The starting design was an 80-residue helical minibinder set against a CdiI immunity protein domain-containing protein from Pseudomonas.

Target: MKLTPELSILRSLLFTYSIENYDDPERERFIASKNINNETELADLFEKLTKPEFLSYKLEIQQWHIETLQHYLNTDENFNSVFYLLDTYFDDEITDHRQFMSVLLRCLQNYTTEATTSK

Starting binder: MTSAERMIAFAKALEKELRKLFKEKGEPTHKEGGKVVERVAKEFKVSPNIVLLALIQHDPDEELAEFAYNVFLEVKDDYP

Binder helix 1 sat beside the target's F15, T16 and N21. Helix 3 ran from the target's I9, S12 and F15 toward Y57, I61 and W64, while helix 4 covered the target's N-terminal stretch. All structures and shifts in binding described here were computed, not measured.

## Mutant 1: M1->N

The binder's N-terminal M1 only grazed target D23. The M1->N change increased predicted affinity, and this mutant became the running best. N1 made no lasting contact, so the gain had no clear local explanation. Elsewhere, binder I56 reached target M1 and binder H58 reached target Y57.

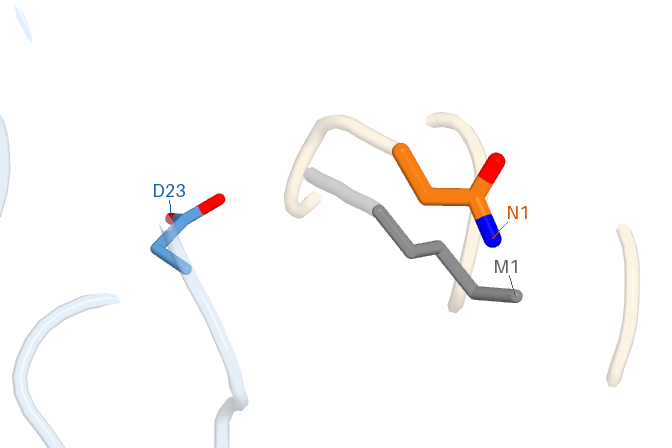
M1->N near target D23, with the old side chain gray, the new one orange and target residues blue. In every panel, a dashed line is a polar contact in that particular model; the text goes by what most predictions agree on, which may be fewer bonds.

## Mutant 2: I50->E

Binder I50, in helix 3, rested against target S12 and F15. Binding-wise, the I50->E variant was predicted to be severely impaired. E50 kept F15 but lost S12, and binder V46 also came away from F15. A carboxylate, costly to strip of water, probably suited this aromatic patch poorly.

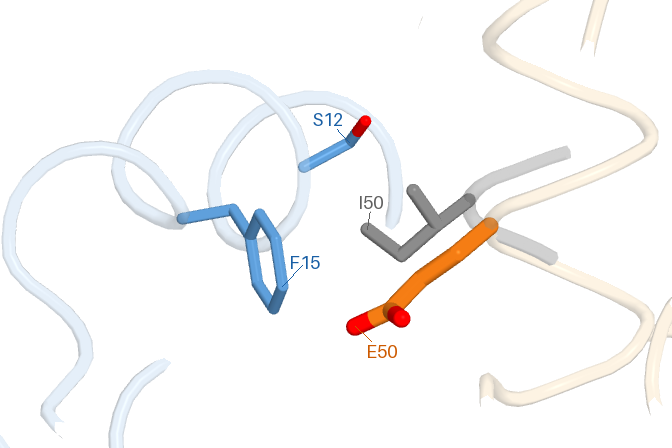
I50->E with target S12 and F15.

## Mutant 3: I50->F

I50->F put an aromatic ring at that same position over target S12 and F15. This variant was modelled as a much weaker binder than the running best. F50 kept both partners and added target R11, but binder S3 lost its hydrogen bond to target N21. Hydrophobicity alone seemed insufficient; shape probably mattered too.

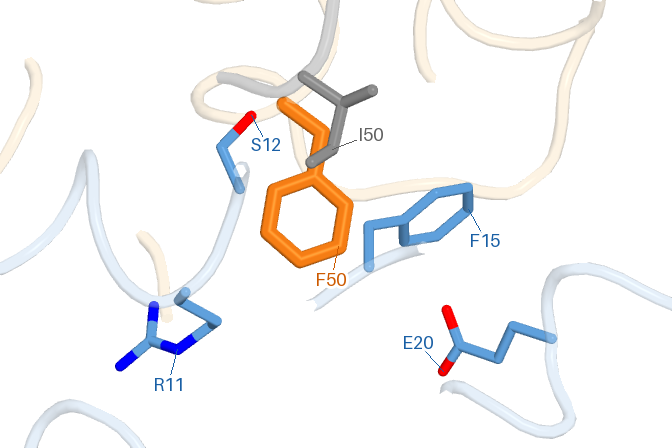
I50->F with target R11, S12, F15 and E20.

## Mutant 4: F72->S

Binder F72, in helix 4, lay against target E6. The F72->S variant was expected to bind far less avidly than the running best. It could not be placed reliably on the target, leaving its contacts unknown. Serine may have offered too little surface to replace the ring.

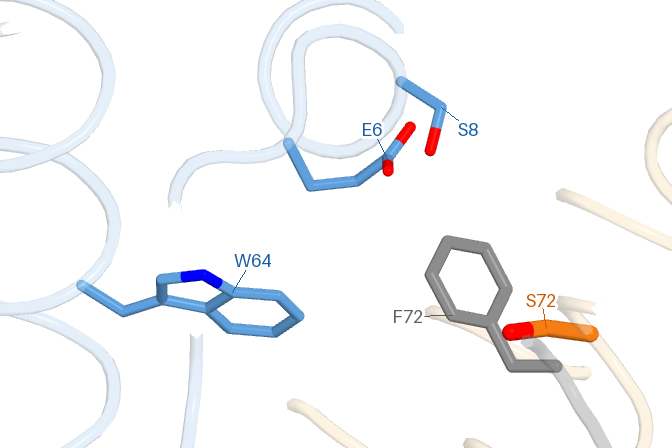
F72->S with target E6, S8 and W64.

## Mutant 5: S3->N

Binder S3, in helix 1, touched target T16 and hydrogen-bonded to N21. The S3->N change helped predicted binding and was carried forward. N3 kept those contacts and added a hydrogen bond to target E53. Its longer amide, both donor and acceptor, plausibly bridged polar groups that serine could not span.

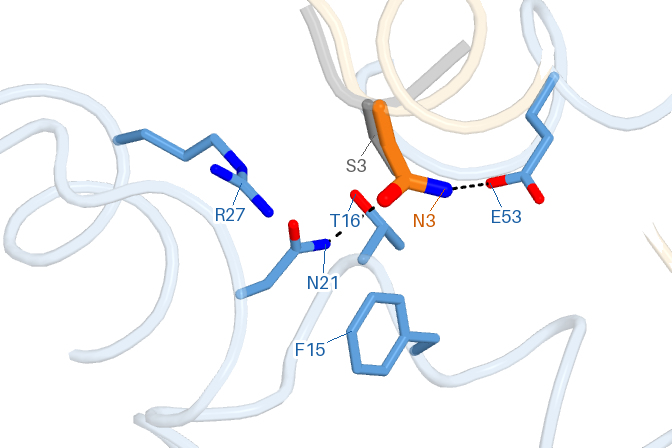
S3->N with target F15, T16, N21, R27 and E53.

## Mutant 6: D78->E

Binder D78, late in helix 4, had no persistent target contact. What D78->E did, basically, was leave predicted binding as it was, and it was not kept. E78 also stayed clear of the target, consistent with a conservative swap outside the interface.

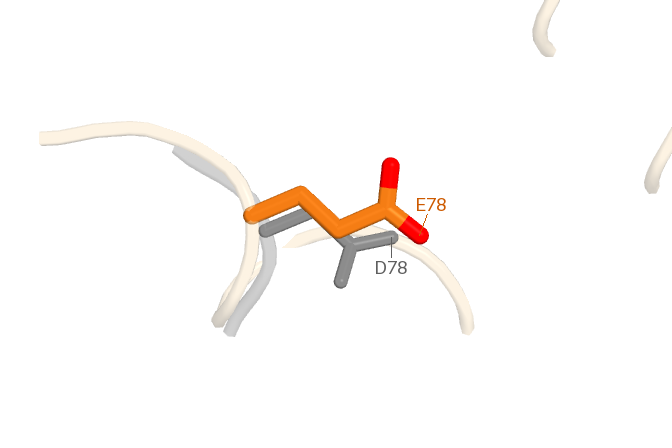
D78->E, with no target residue near enough to draw.

## Mutant 7: L53->I + Q57->N + Y69->L + P80->N

In helix 3, binder L53 touched target I9 and W64, and Q57 met target Y57, I61 and the K58 backbone. Binder Y69, in helix 4, covered target M1, K2, L3 and W64 and hydrogen-bonded to the K2 and T4 backbone. The binder's terminal P80 skimmed target R11.

Together, the changes sharply decreased predicted affinity. L69 retained only target M1 and L3, and I53 traded W64 for S12. N57 hydrogen-bonded to target Y57 but lost K58, while N80 reached target Y84. Losing tyrosine's ring and hydroxyl was a plausible cause, though no change was isolated.

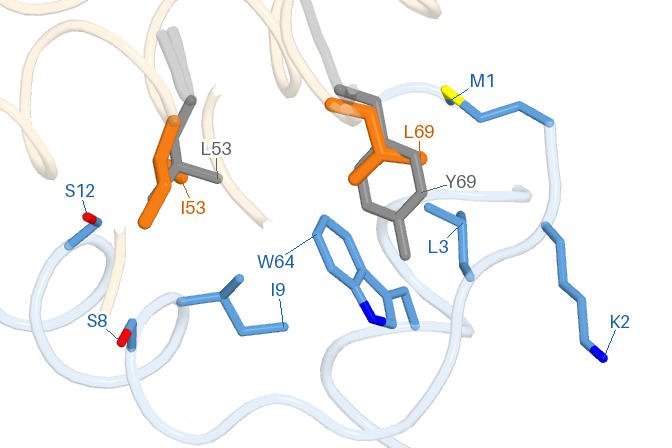
Y69->L and L53->I with target M1, K2, L3, S8, I9, S12 and W64.

## Mutant 8: N1->M + A9->L + L55->H + D59->S

Binder N1 brushed target Y22, and the loop residue D59 hydrogen-bonded through its backbone to target K58. Binder A9 (helix 1) and L55 (helix 3) made no regular target contact.

Binding-wise, this variant was predicted to be improved, and it became the running best. The restored M1 made a backbone hydrogen bond to target Y22, S59 preserved the K58 bond, and L9 and H55 stayed off the target. These contacts explained little, and no single change could be credited.

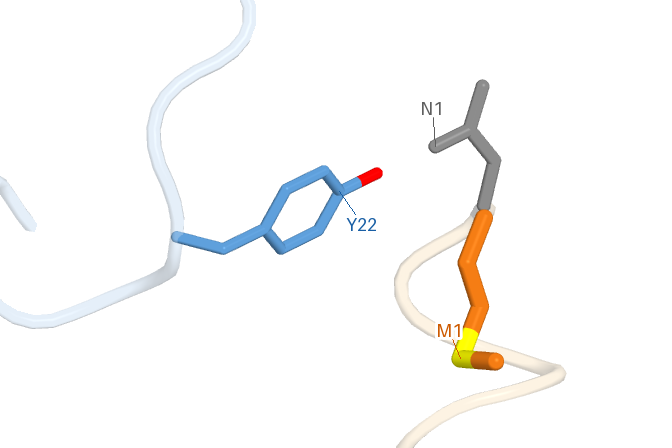
N1->M with target Y22.

## Mutant 9: A4->L + R6->V + E66->Y + K76->A

In helix 1, binder A4 touched target E53, and R6 hydrogen-bonded to target N21 while leaning on Y22. In helix 4, E66 touched target M1, and K76 formed a salt bridge with target E6.

This variant was computed to be a far weaker binder than the running best. V6 lost the N21 bond, A76 lost the salt bridge, L4 moved to target S56, and Y66 stayed on target M1. The missing polar links may have contributed, but their effects could not be separated.

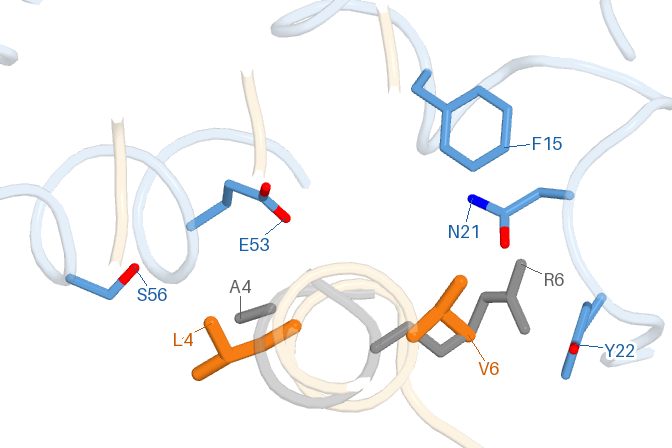
R6->V and A4->L with target F15, N21, Y22, E53 and S56.

## Mutant 10: I56->F

Binder I56, in helix 3, made a backbone hydrogen bond to target K58. The I56->F variant was predicted to bind much less avidly than the running best. F56 kept the bond and reached target W64, but binder Q57 lost target I61 and H58 lost target Y57. The rigid ring may have displaced its neighbors.

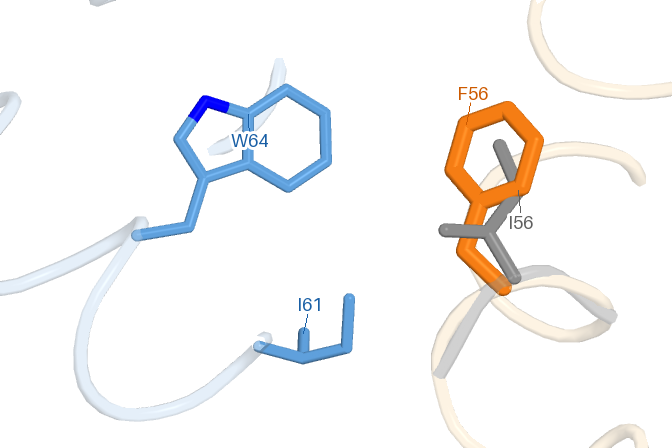
I56->F with target I61 and W64.

## Mutant 11: M7->Q

Binder M7, in helix 1, lightly touched target S12, F15 and E53. The M7->Q change hurt predicted binding. Q7 still grazed F15 and E53, while binder E66 lost target M1. A polar amide may have suited F15 less well, though such faint contacts offered little evidence.

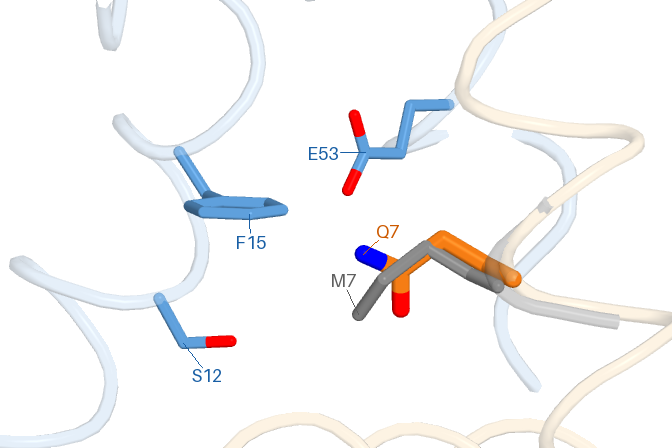
M7->Q with target S12, F15 and E53.

## Mutant 12: R6->M + L53->N + Y69->S + F72->Y

Binder R6 engaged target N21 and Y22, and L53 sat on target I9, S12 and W64. Binder Y69 held the target's N-terminus and W64, and F72 covered target E6 and I9.

What this combination did, basically, was greatly reduce predicted binding. No dependable arrangement of the complex emerged. Small polar residues at binder positions 53 and 69 may have removed important hydrophobic surface, but blame could not be assigned.

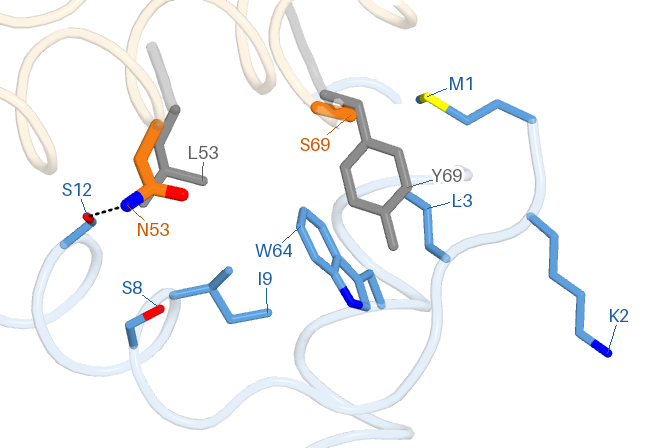
Y69->S and L53->N with target M1, K2, L3, S8, I9, S12 and W64.

## Mutant 13: I56->L

I56->L replaced the binder isoleucine whose backbone bonded to target K58 with its isomer. The change did not appreciably alter predicted affinity and was not kept. L56 retained the bond and touched target M1 and W64, while binder Q57 lost target I61. A similarly sized aliphatic group apparently fitted where phenylalanine had not.

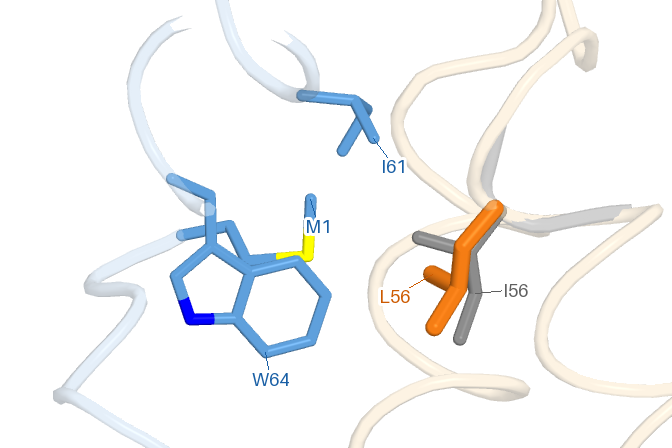
I56->L with target M1, I61 and W64.

## Mutant 14: T2->I

Binder T2, just before helix 1, made glancing contact with target Y22. Binding-wise, the T2->I variant was heavily impaired in the prediction. I2 had no stable contact, and binder E5 took over target T16 and N21 from N3, also pairing with target R27. Threonine can cap a helix, so losing its hydroxyl may have shifted this end.

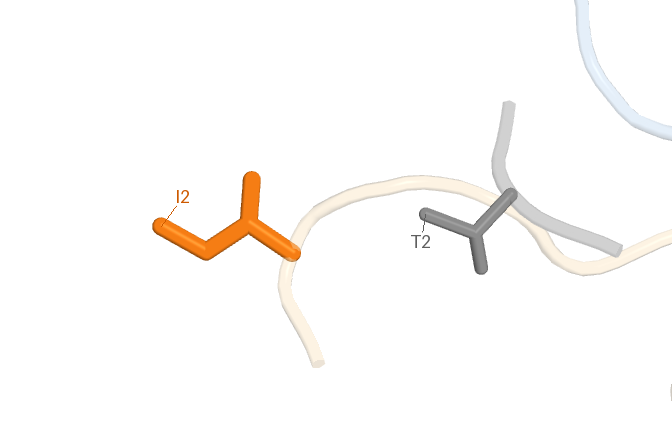
T2->I, with the old binder laid onto the new pose and no target residue near enough to draw.

## Mutant 15: K76->N

Binder K76, in helix 4, lay along target E6 and formed a salt bridge with it. The K76->N variant was modelled as a weaker binder than the running best. N76 only skimmed target E6 and S8, probably because it lacked both lysine's reach and its charge.

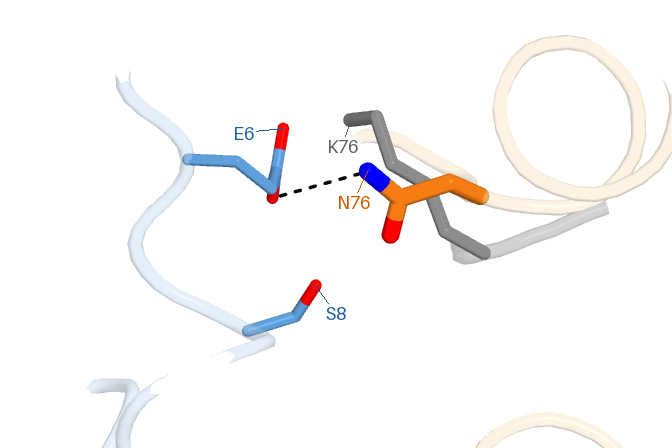
K76->N with target E6 and S8.

## Mutant 16: S59->W

Binder S59, in the loop after helix 3, hydrogen-bonded through its backbone to target K58. The S59->W variant was expected to bind far less avidly than the running best. Both W59 and binder I56 lost their bonds to K58. The bulky indole probably disturbed a backbone arrangement that serine and aspartate allowed.

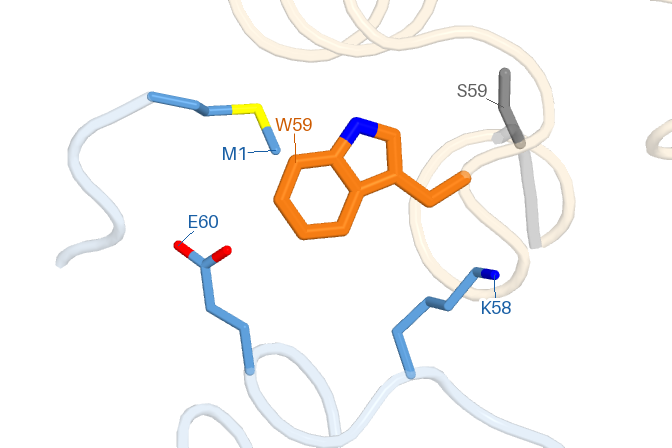
S59->W with target M1, K58 and E60.

## Mutant 17: R6->K

Binder R6, in helix 1, hydrogen-bonded to target N21 and rested on Y22. The R6->K change was about neutral for predicted binding and was not kept. K6 retained N21 and formed a salt bridge with target D23, but left Y22 and approached the positively charged target R27. Gains and losses may have cancelled.

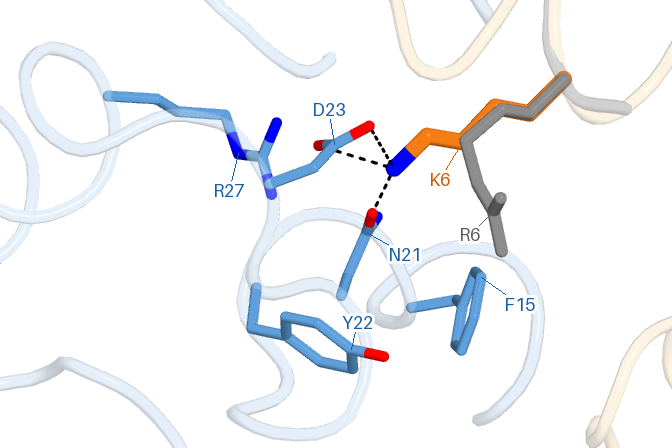
R6->K with target F15, N21, Y22, D23 and R27.

## Mutant 18: I56->K

I56->K introduced a charge at the binder position bonded through its backbone to target K58. What it did, basically, was reduce predicted binding steeply. K56 kept that bond and touched target L3 and I61, but binder L53 lost target W64 and Y69 lost its hydrogen bonds. A long, charged side chain probably unsettled this hydrophobic corner.

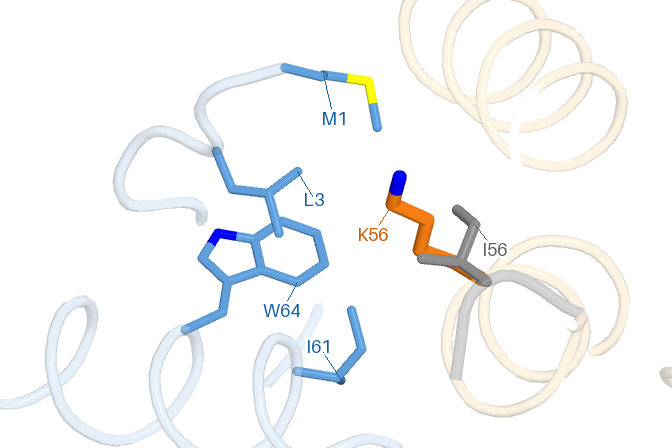
I56->K with target M1, L3, I61 and W64.

## Mutant 19: A4->V + I50->E + F72->Q + K76->E

Binder A4 touched target E53, I50 lay on target S12 and F15, F72 covered target E6 and I9, and K76 paired with target E6. These changes greatly decreased predicted affinity, and the placement on the target was too uncertain to interpret. I50->E had been damaging alone, and E76 may also have repelled target E6.

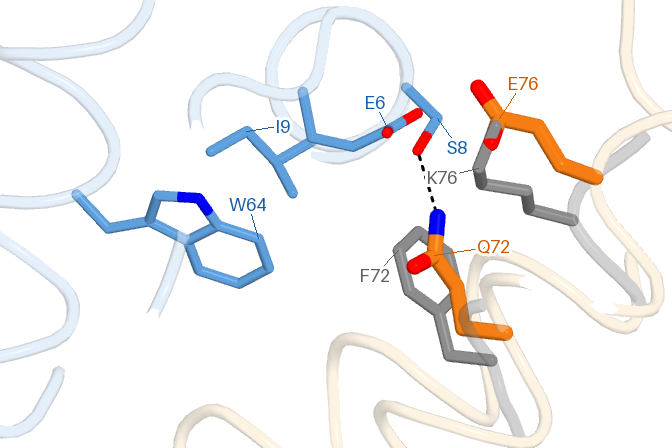
F72->Q and K76->E with target E6, S8, I9 and W64.

## The resulting design

Mutant 8 was the overall best, with a confidently modelled interface and far better predicted binding than the start. It carried S3->N + A9->L + L55->H + D59->S, with position 1 back at methionine.

Final binder: MTNAERMILFAKALEKELRKLFKEKGEPTHKEGGKVVERVAKEFKVSPNIVLLAHIQHSPDEELAEFAYNVFLEVKDDYP

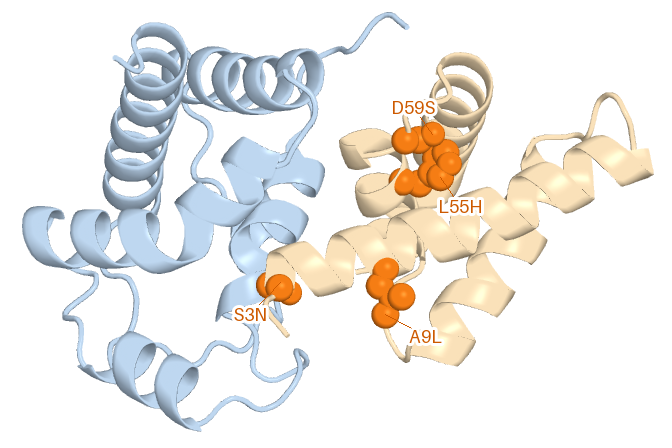
The final complex, with the target pale blue, the binder pale orange and side chains differing from the start as orange spheres.

The predictions favored a hydrophobic center with polar links at its edges. On the binder, this meant isoleucine at 50 against target S12 and F15, isoleucine or leucine at 56, and phenylalanine at 72 over target E6 and I9. Binder L53 and Y69 also sat in the interface against target W64, though they were changed only in combinations.

At the edges, the predictions favored binder N3 bridging target N21 and E53, arginine or lysine at 6, and lysine at 76 opposite target E6. They also favored keeping binder T2 and M7, and a small residue at 59 that preserved the backbone bond to target K58. They disfavored charges or aromatic rings at 50 and 56, serine at 72, and tryptophan at 59, even when the replacement added contacts of its own.